The target is the DUF2280 domain-containing protein from *Acinetobacter baumannii*.
Target sequence: MARLNKRVKLYIVRSLATYETPSETARGVQEEFGITVTKQQCEAYDPTKKTGQDLSEEFKTEFYRVRKEMNDNLRANPIANIAYRLKRL
Starting binder sequence: SSAMERLQRELAAAATRKFLEILRRKREETGGTEDPIALLTEDDYEEILRAFRIPFKNYYTRQLQ
Every structure and effect described here is computed, not measured: likely, but still untested.

Is binding to the target preserved in the Ala15 to Arg, Ile48 to Arg mutant? Ala15, on the binder's first helix, touches target Ile79; Ile48, on the second, touches target Ala83.

Result: No, it's predicted to be greatly reduced. The model can't settle on a placement for this mutant, so no new contacts can be read. Two long, charged side chains probably suit this small, nonpolar patch badly.

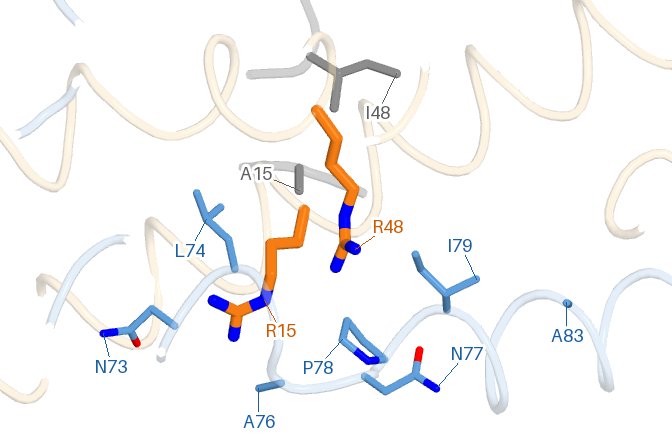
Ala15 to Arg and Ile48 to Arg near target Asn73, Asn77, Ile79 and Ala83, with old side chains gray, new ones orange and the target's residues blue. Here and below, any dashes link polar atoms that lie close in one sampled model; the discussion ignores those that don't recur across predictions.

Gain, loss or no change from Leu11 to Tyr with Leu49 to Phe? Leu11 (first helix) packs against target Asn73. Leu49 (second helix) covers target Ala83, Tyr84 and Lys87.

Result: No change predicted, so the best design so far stays as it was. Tyr11 adds a hydrogen bond to Asn73, and Phe49 also reaches Tyr19 and Leu74. Elsewhere, Glu46 loses its salt bridge with target Lys87, which may offset the gains.

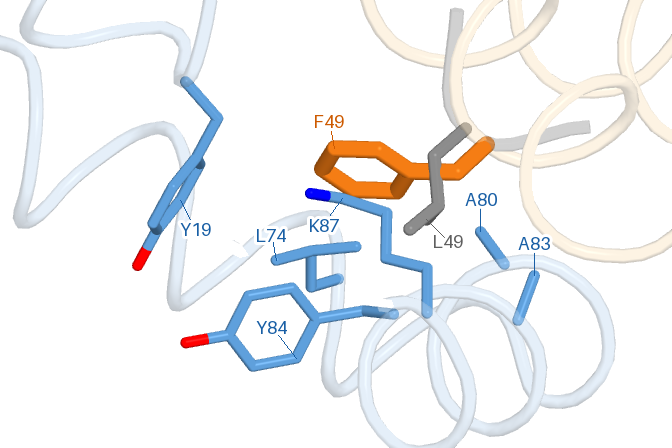
Leu49 to Phe beside target Tyr19, Leu74, Ala83, Tyr84 and Lys87.

Predict the direction in which Leu11 to Asp, Phe19 to Arg and Leu64 to Gly together shift affinity for the target. Leu11 packs on target Asn73 and Phe19 on target Ile79. Near the end of the second helix, Leu64 packs on target Leu10, Tyr11 and Arg14, and its backbone hydrogen-bonds to Arg7.

Result: Downward; affinity likely drops. Asp11 hydrogen-bonds to Asn73 and Arg19 still touches Ile79, but Gly64 only grazes Arg14. Glycine has no side chain to fill Leu64's place, a likely part of the loss.

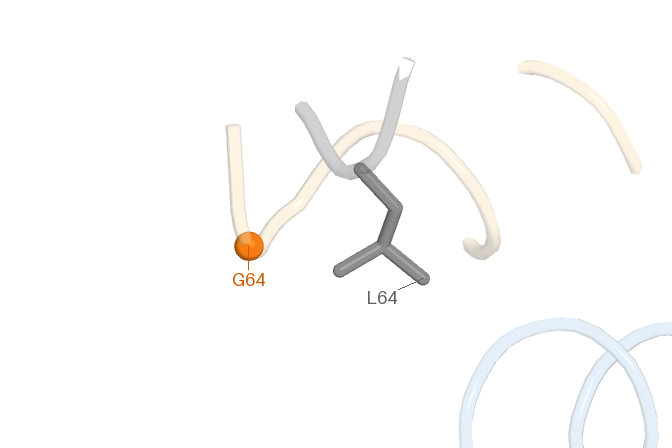
Leu64 to Gly, with the old binder laid onto the new pose; no target residue is close enough to be drawn.

In what direction, if any, would Tyr45 to Ser, Arg53 to Leu and Tyr60 to Trp move binding to the target? All three sit on the second helix. Tyr45 packs on target Ala83 and Leu86, and Arg53 on Tyr19 and Met70. Tyr60 touches Arg14, Val66 and Glu69, with hydrogen bonds to Glu69 and, through its backbone, to Arg14.

Result: Sharply downward, by prediction. No trustworthy pose emerges. Ser45 is smaller and more polar than tyrosine, so it probably covers Leu86 poorly, but the three replacements can't be separated.

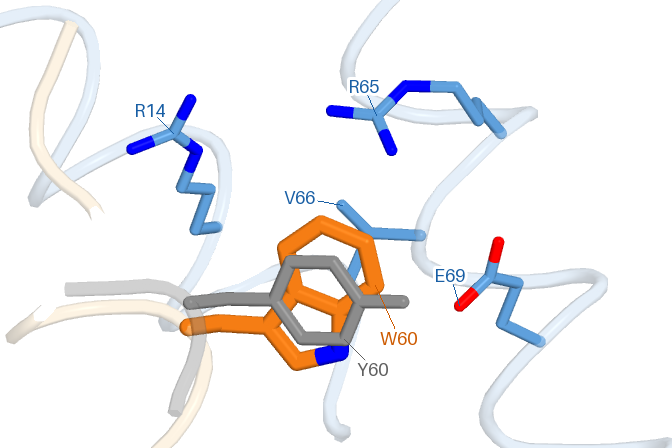
Tyr60 to Trp near target Arg14, Arg65, Val66 and Glu69.

Does pairing Glu46 to Lys with Lys57 to Tyr sacrifice binding strength? On the second helix, Glu46 forms a salt bridge with target Lys87. Lys57 forms one with target Glu20, hydrogen-bonds to Tyr11 and packs on Ser15.

Result: Yes, much strength is predicted to be sacrificed. The new contacts can't be read with confidence. Each replacement gives up a side chain whose charge is opposite to its target partner's, which plausibly hurts.

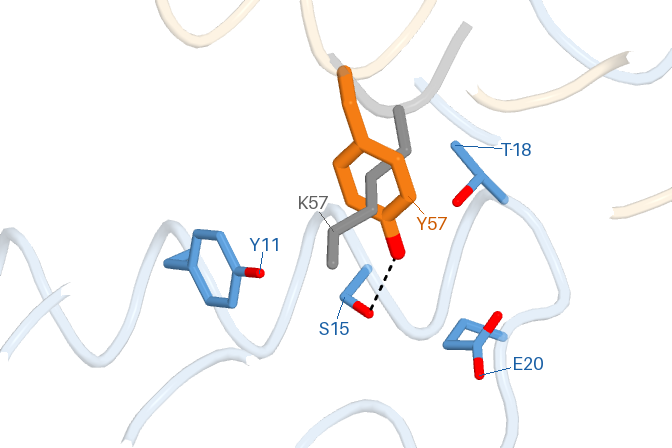
Lys57 to Tyr near target Tyr11, Ser15, Thr18 and Glu20.

Is Leu49 to Phe with Arg53 to Glu deleterious to binding of the target? Leu49 packs on target Ala83, Tyr84 and Lys87; Arg53, one turn along the helix, packs on Tyr19 and Met70.

Result: Yes, strongly deleterious by prediction, with no reliable pose. Phe49 also appeared in the neutral mutant with Tyr11, so suspicion falls on Glu53, whose negative charge probably sits badly near target Glu20.

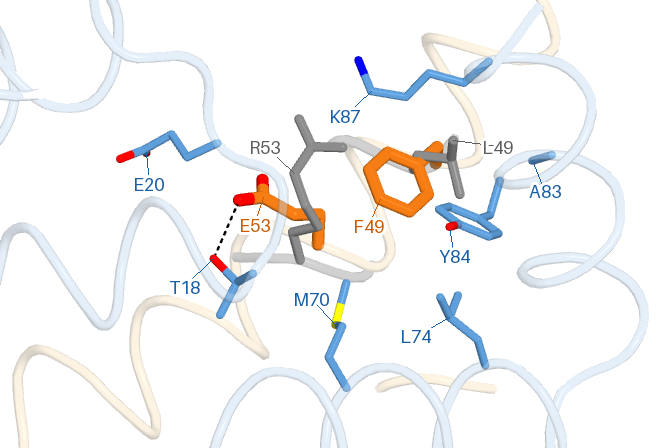
Leu49 to Phe and Arg53 to Glu near target Glu20, Met70, Ala83, Tyr84 and Lys87.

Is binding to the target preserved in the Leu11 to Met, Phe52 to Tyr mutant? Leu11 touches target Asn73. Phe52, midway along the second helix, packs on Met70, Asn73, Leu74, Asn77 and Ala80.

Result: Yes, essentially preserved, by prediction; the best design so far is unchanged. Met11 still meets Asn73. Tyr52 keeps all its packing and adds a hydrogen bond to the backbone of Asn73, but contacts lost elsewhere, such as Tyr60 packing on Arg14, may cancel the benefit.

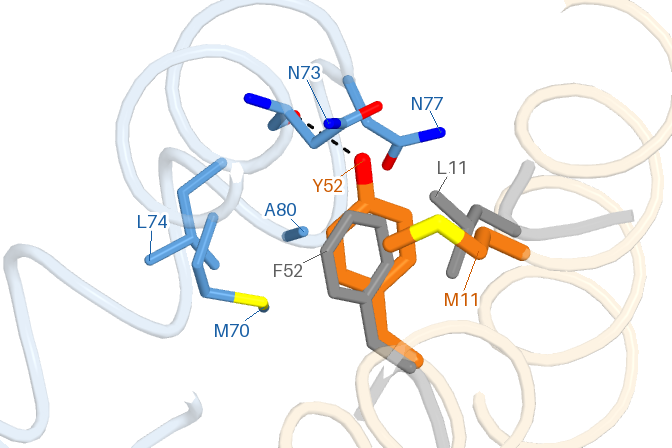
Phe52 to Tyr and Leu11 to Met near target Met70, Asn73, Leu74, Asn77 and Ala80.

Gain, loss or no change from Leu39 to Ala with Glu42 to Gly? Leu39 lies in the loop before the second helix and has no steady contact with the target. Glu42, early in that helix, only brushes target Lys87.

Result: Gain, by prediction, and both replacements are carried forward. Neither new residue gains a contact of its own, though Tyr45 now packs on Lys87 as well. The contacts alone don't explain the improvement.

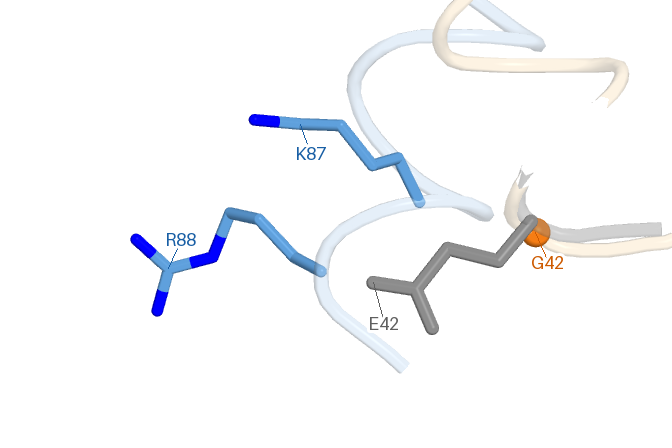
Glu42 to Gly near target Lys87 and Arg88.

Predict the direction in which Phe19 to Leu, Arg53 to His and Lys57 to Asp together shift affinity for the target. Phe19 packs on target Ile79, and Arg53 on Tyr19 and Met70. Lys57 pairs with Glu20, hydrogen-bonds to Tyr11 and packs on Ser15 and Thr18.

Result: Steeply downward; affinity likely drops. Again the model commits to no pose. Asp57 would put a negative charge where lysine had met the negative Glu20, a likely contributor.

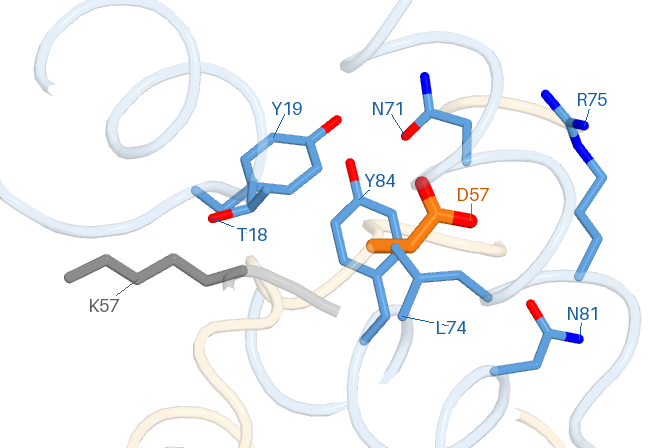
Lys57 to Asp, with the mutant laid onto the earlier design's pose, near target Thr18, Tyr19, Leu74 and Tyr84.

In what direction, if any, would Glu46 to Thr with Tyr60 to Trp move binding to the target? Glu46 has its salt bridge with target Lys87. Tyr60 packs on Arg14 and Val66, hydrogen-bonds to Glu69 and bonds to Arg14 through its backbone.

Result: Downward, by prediction. Thr46 keeps only a hydrogen bond to Lys87. Trp60 still packs on Arg14 and Val66 but loses both hydrogen bonds. Tryptophan lacks tyrosine's hydroxyl, which may explain the lost link to Glu69.

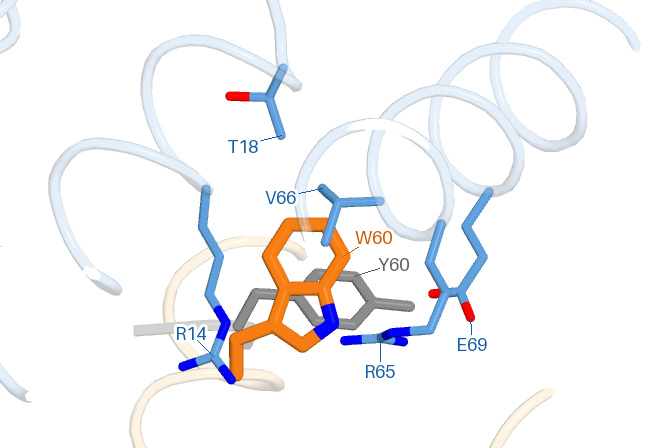
Tyr60 to Trp near target Arg14, Thr18, Val66 and Glu69.

Does combining Tyr45 to Leu, Arg50 to Lys and Gln65 to His sacrifice binding strength? Tyr45 packs on target Ala83, Leu86 and Lys87. Arg50 forms a salt bridge with Glu24 but lies close to the like-charged Arg27. Gln65, at the binder's tail, makes only slight contact with Arg7, Glu32 and Phe33.

Result: Yes, some strength is predicted to be sacrificed. Yet Leu45 touches the same residues, Lys50 keeps the salt bridge and His65 gains a hydrogen bond to Arg7. The contacts give little explanation; losing the aromatic ring at 45 may matter.

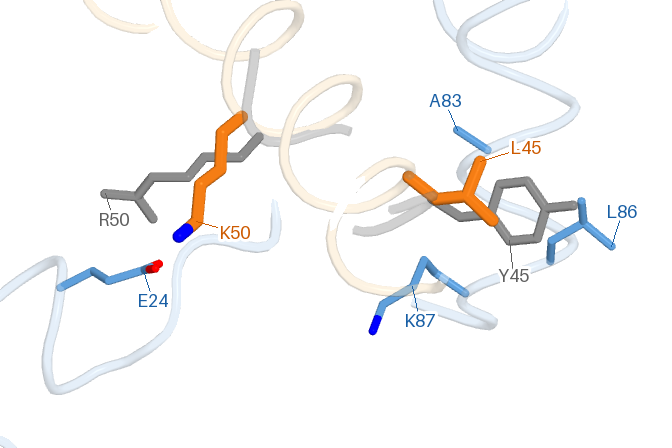
Tyr45 to Leu and Arg50 to Lys near target Glu24, Ala83, Leu86 and Lys87.

Is the trio Ala15 to Val, Leu49 to Ile and Phe56 to Leu deleterious to binding of the target? Ala15 touches target Ile79. Leu49 packs on Ala80, Ala83, Tyr84 and Lys87, and Phe56 on Thr18, Glu69, Met70 and Asn73.

Result: No; it is predicted to be advantageous, and all three replacements are kept. Val15 reaches Asn77 as well as Ile79, probably because it is larger than alanine. Ile49 gives up only Ala80, while Leu56 keeps Met70 and Asn73. Nothing here shows which replacement matters most.

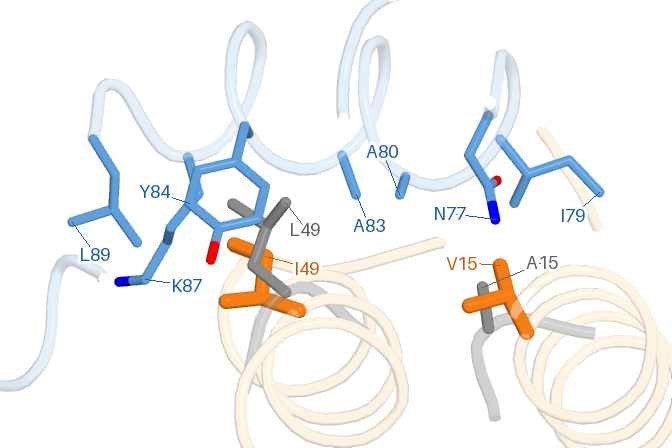
Leu49 to Ile and Ala15 to Val near target Asn77, Ile79, Ala83, Tyr84 and Lys87.

Is binding to the target preserved in the Leu11 to Gln, Tyr45 to His mutant? In the best design so far, Leu11 barely meets target Asn77, while Tyr45 packs on Ala83 and Leu86.

Result: No, it's predicted to be greatly reduced. Oddly, Gln11 gains packing and a hydrogen bond with Asn73, and His45 still touches Ala83 and Leu86. The contacts don't account for so large a fall, though histidine's greater polarity may suit Leu86 less well.

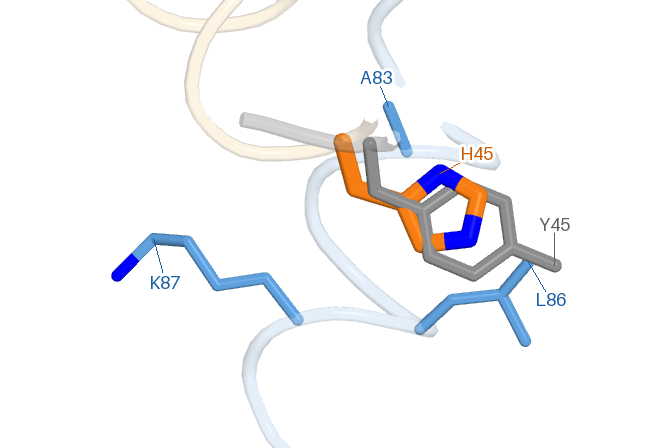
Tyr45 to His near target Ala83, Leu86 and Lys87.

Gain, loss or no change from Thr61 to Trp with Leu64 to Gln? Both lie near the end of the second helix. Thr61 touches target Tyr11; Leu64 packs on Leu10, Tyr11 and Arg14.

Result: Gain, by prediction, and both replacements are carried forward. Trp61 packs on Phe33 as well as Tyr11, plausibly because its broad aromatic ring reaches further. Gln64 gives up Arg14 but hydrogen-bonds to the backbone of Arg7.

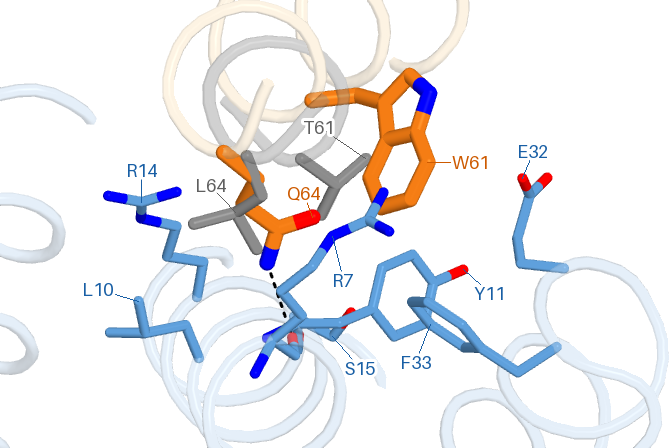
Leu64 to Gln and Thr61 to Trp near target Arg7, Leu10, Tyr11, Arg14 and Phe33.

Predict the direction in which Tyr60 to Leu with Gln64 to Leu shifts affinity for the target. Tyr60 packs on target Arg14, Thr18 and Val66, with hydrogen bonds to Glu69 and, from its backbone, to Arg14. Gln64 bonds to the backbone of Arg7 and packs on Leu10 and Tyr11.

Result: Steeply downward; affinity likely drops. Leu60 keeps only Val66, and Leu64 touches only Arg14. Leucine's side chain can't hydrogen-bond, so the links to Glu69 and Arg7 disappear, a likely part of the loss.

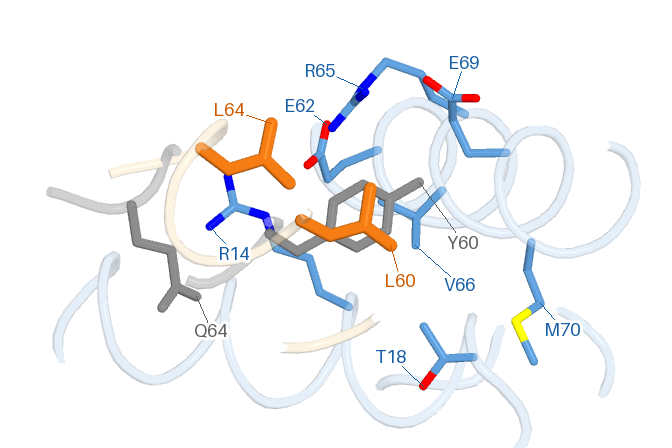
Tyr60 to Leu and Gln64 to Leu near target Arg14, Thr18, Val66, Glu69 and Met70.

In what direction, if any, would Glu46 to Gln, Leu56 to Arg and Lys57 to Arg move binding to the target? Glu46 forms a salt bridge with target Arg88 and packs on Lys87, despite lying near the like-charged Glu24. Leu56 packs on Thr18 and Met70. Lys57 hydrogen-bonds to Tyr11 and pairs with Glu32.

Result: Sharply downward, by prediction, with no dependable pose. Arg56 places a charge beside nonpolar Met70, a probable mismatch, but the trio can't be untangled.

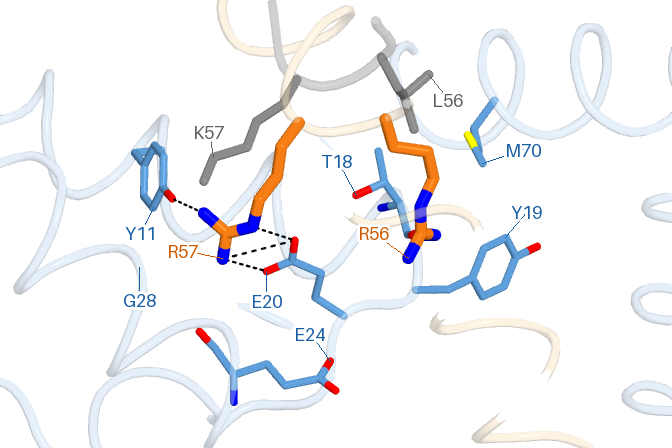
Leu56 to Arg and Lys57 to Arg near target Tyr11, Thr18, Glu20, Glu24 and Met70.

The overall best is the Trp61, Gln64 mutant, which also carries Ala39, Gly42, Val15, Ile49 and Leu56. It is predicted to be far better than the starting design.
Best binder sequence: SSAMERLQRELAAAVTRKFLEILRRKREETGGTEDPIAALTGDDYEEIIRAFRIPLKNYYWRQQQ

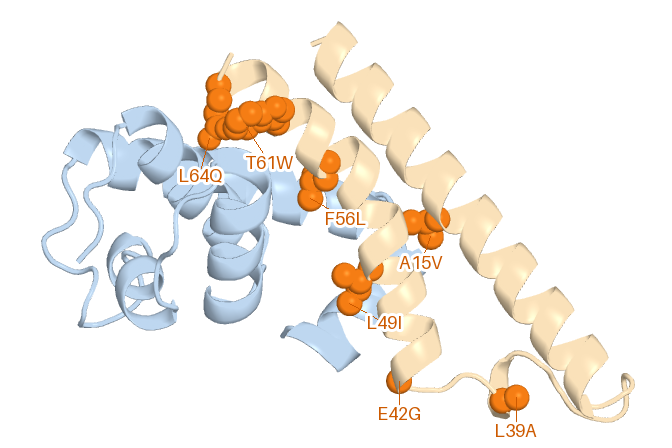
The whole complex, target pale blue and binder pale orange, with the side chains that differ from the start shown as orange spheres.

What does this target want from a binder? The predictions favor a second helix that does most of the work, with nonpolar side chains at its center. Phe52 fills the pocket lined by Met70, Leu74 and Ala80, and tyrosine seems tolerated there. Ile49 and Leu56 fit around it. The first helix adds Val15 and Phe19 against Ile79; Arg15 and both replacements of Phe19 appear only in losing mutants.

Around this core, the predictions favor keeping Tyr45 over Ala83 and Leu86, and Tyr60 for its links to Arg14 and Glu69. Glu46 suits the positive Lys87 and Arg88, while Arg53 and Lys57 suit the acidic Glu20 and Glu32. Every replacement tried at these five positions loses, though always in company, so the blame is shared. At the helix end, Trp61 against Tyr11 and Phe33 and Gln64 at Arg7's backbone improve the design as a pair.

What to avoid is charge in the nonpolar center, reversed charge at the rim and glycine at 64. Position 11 seems more forgiving: Tyr and Met each appear in a neutral pair, while Asp and Gln appear only in losing mutants.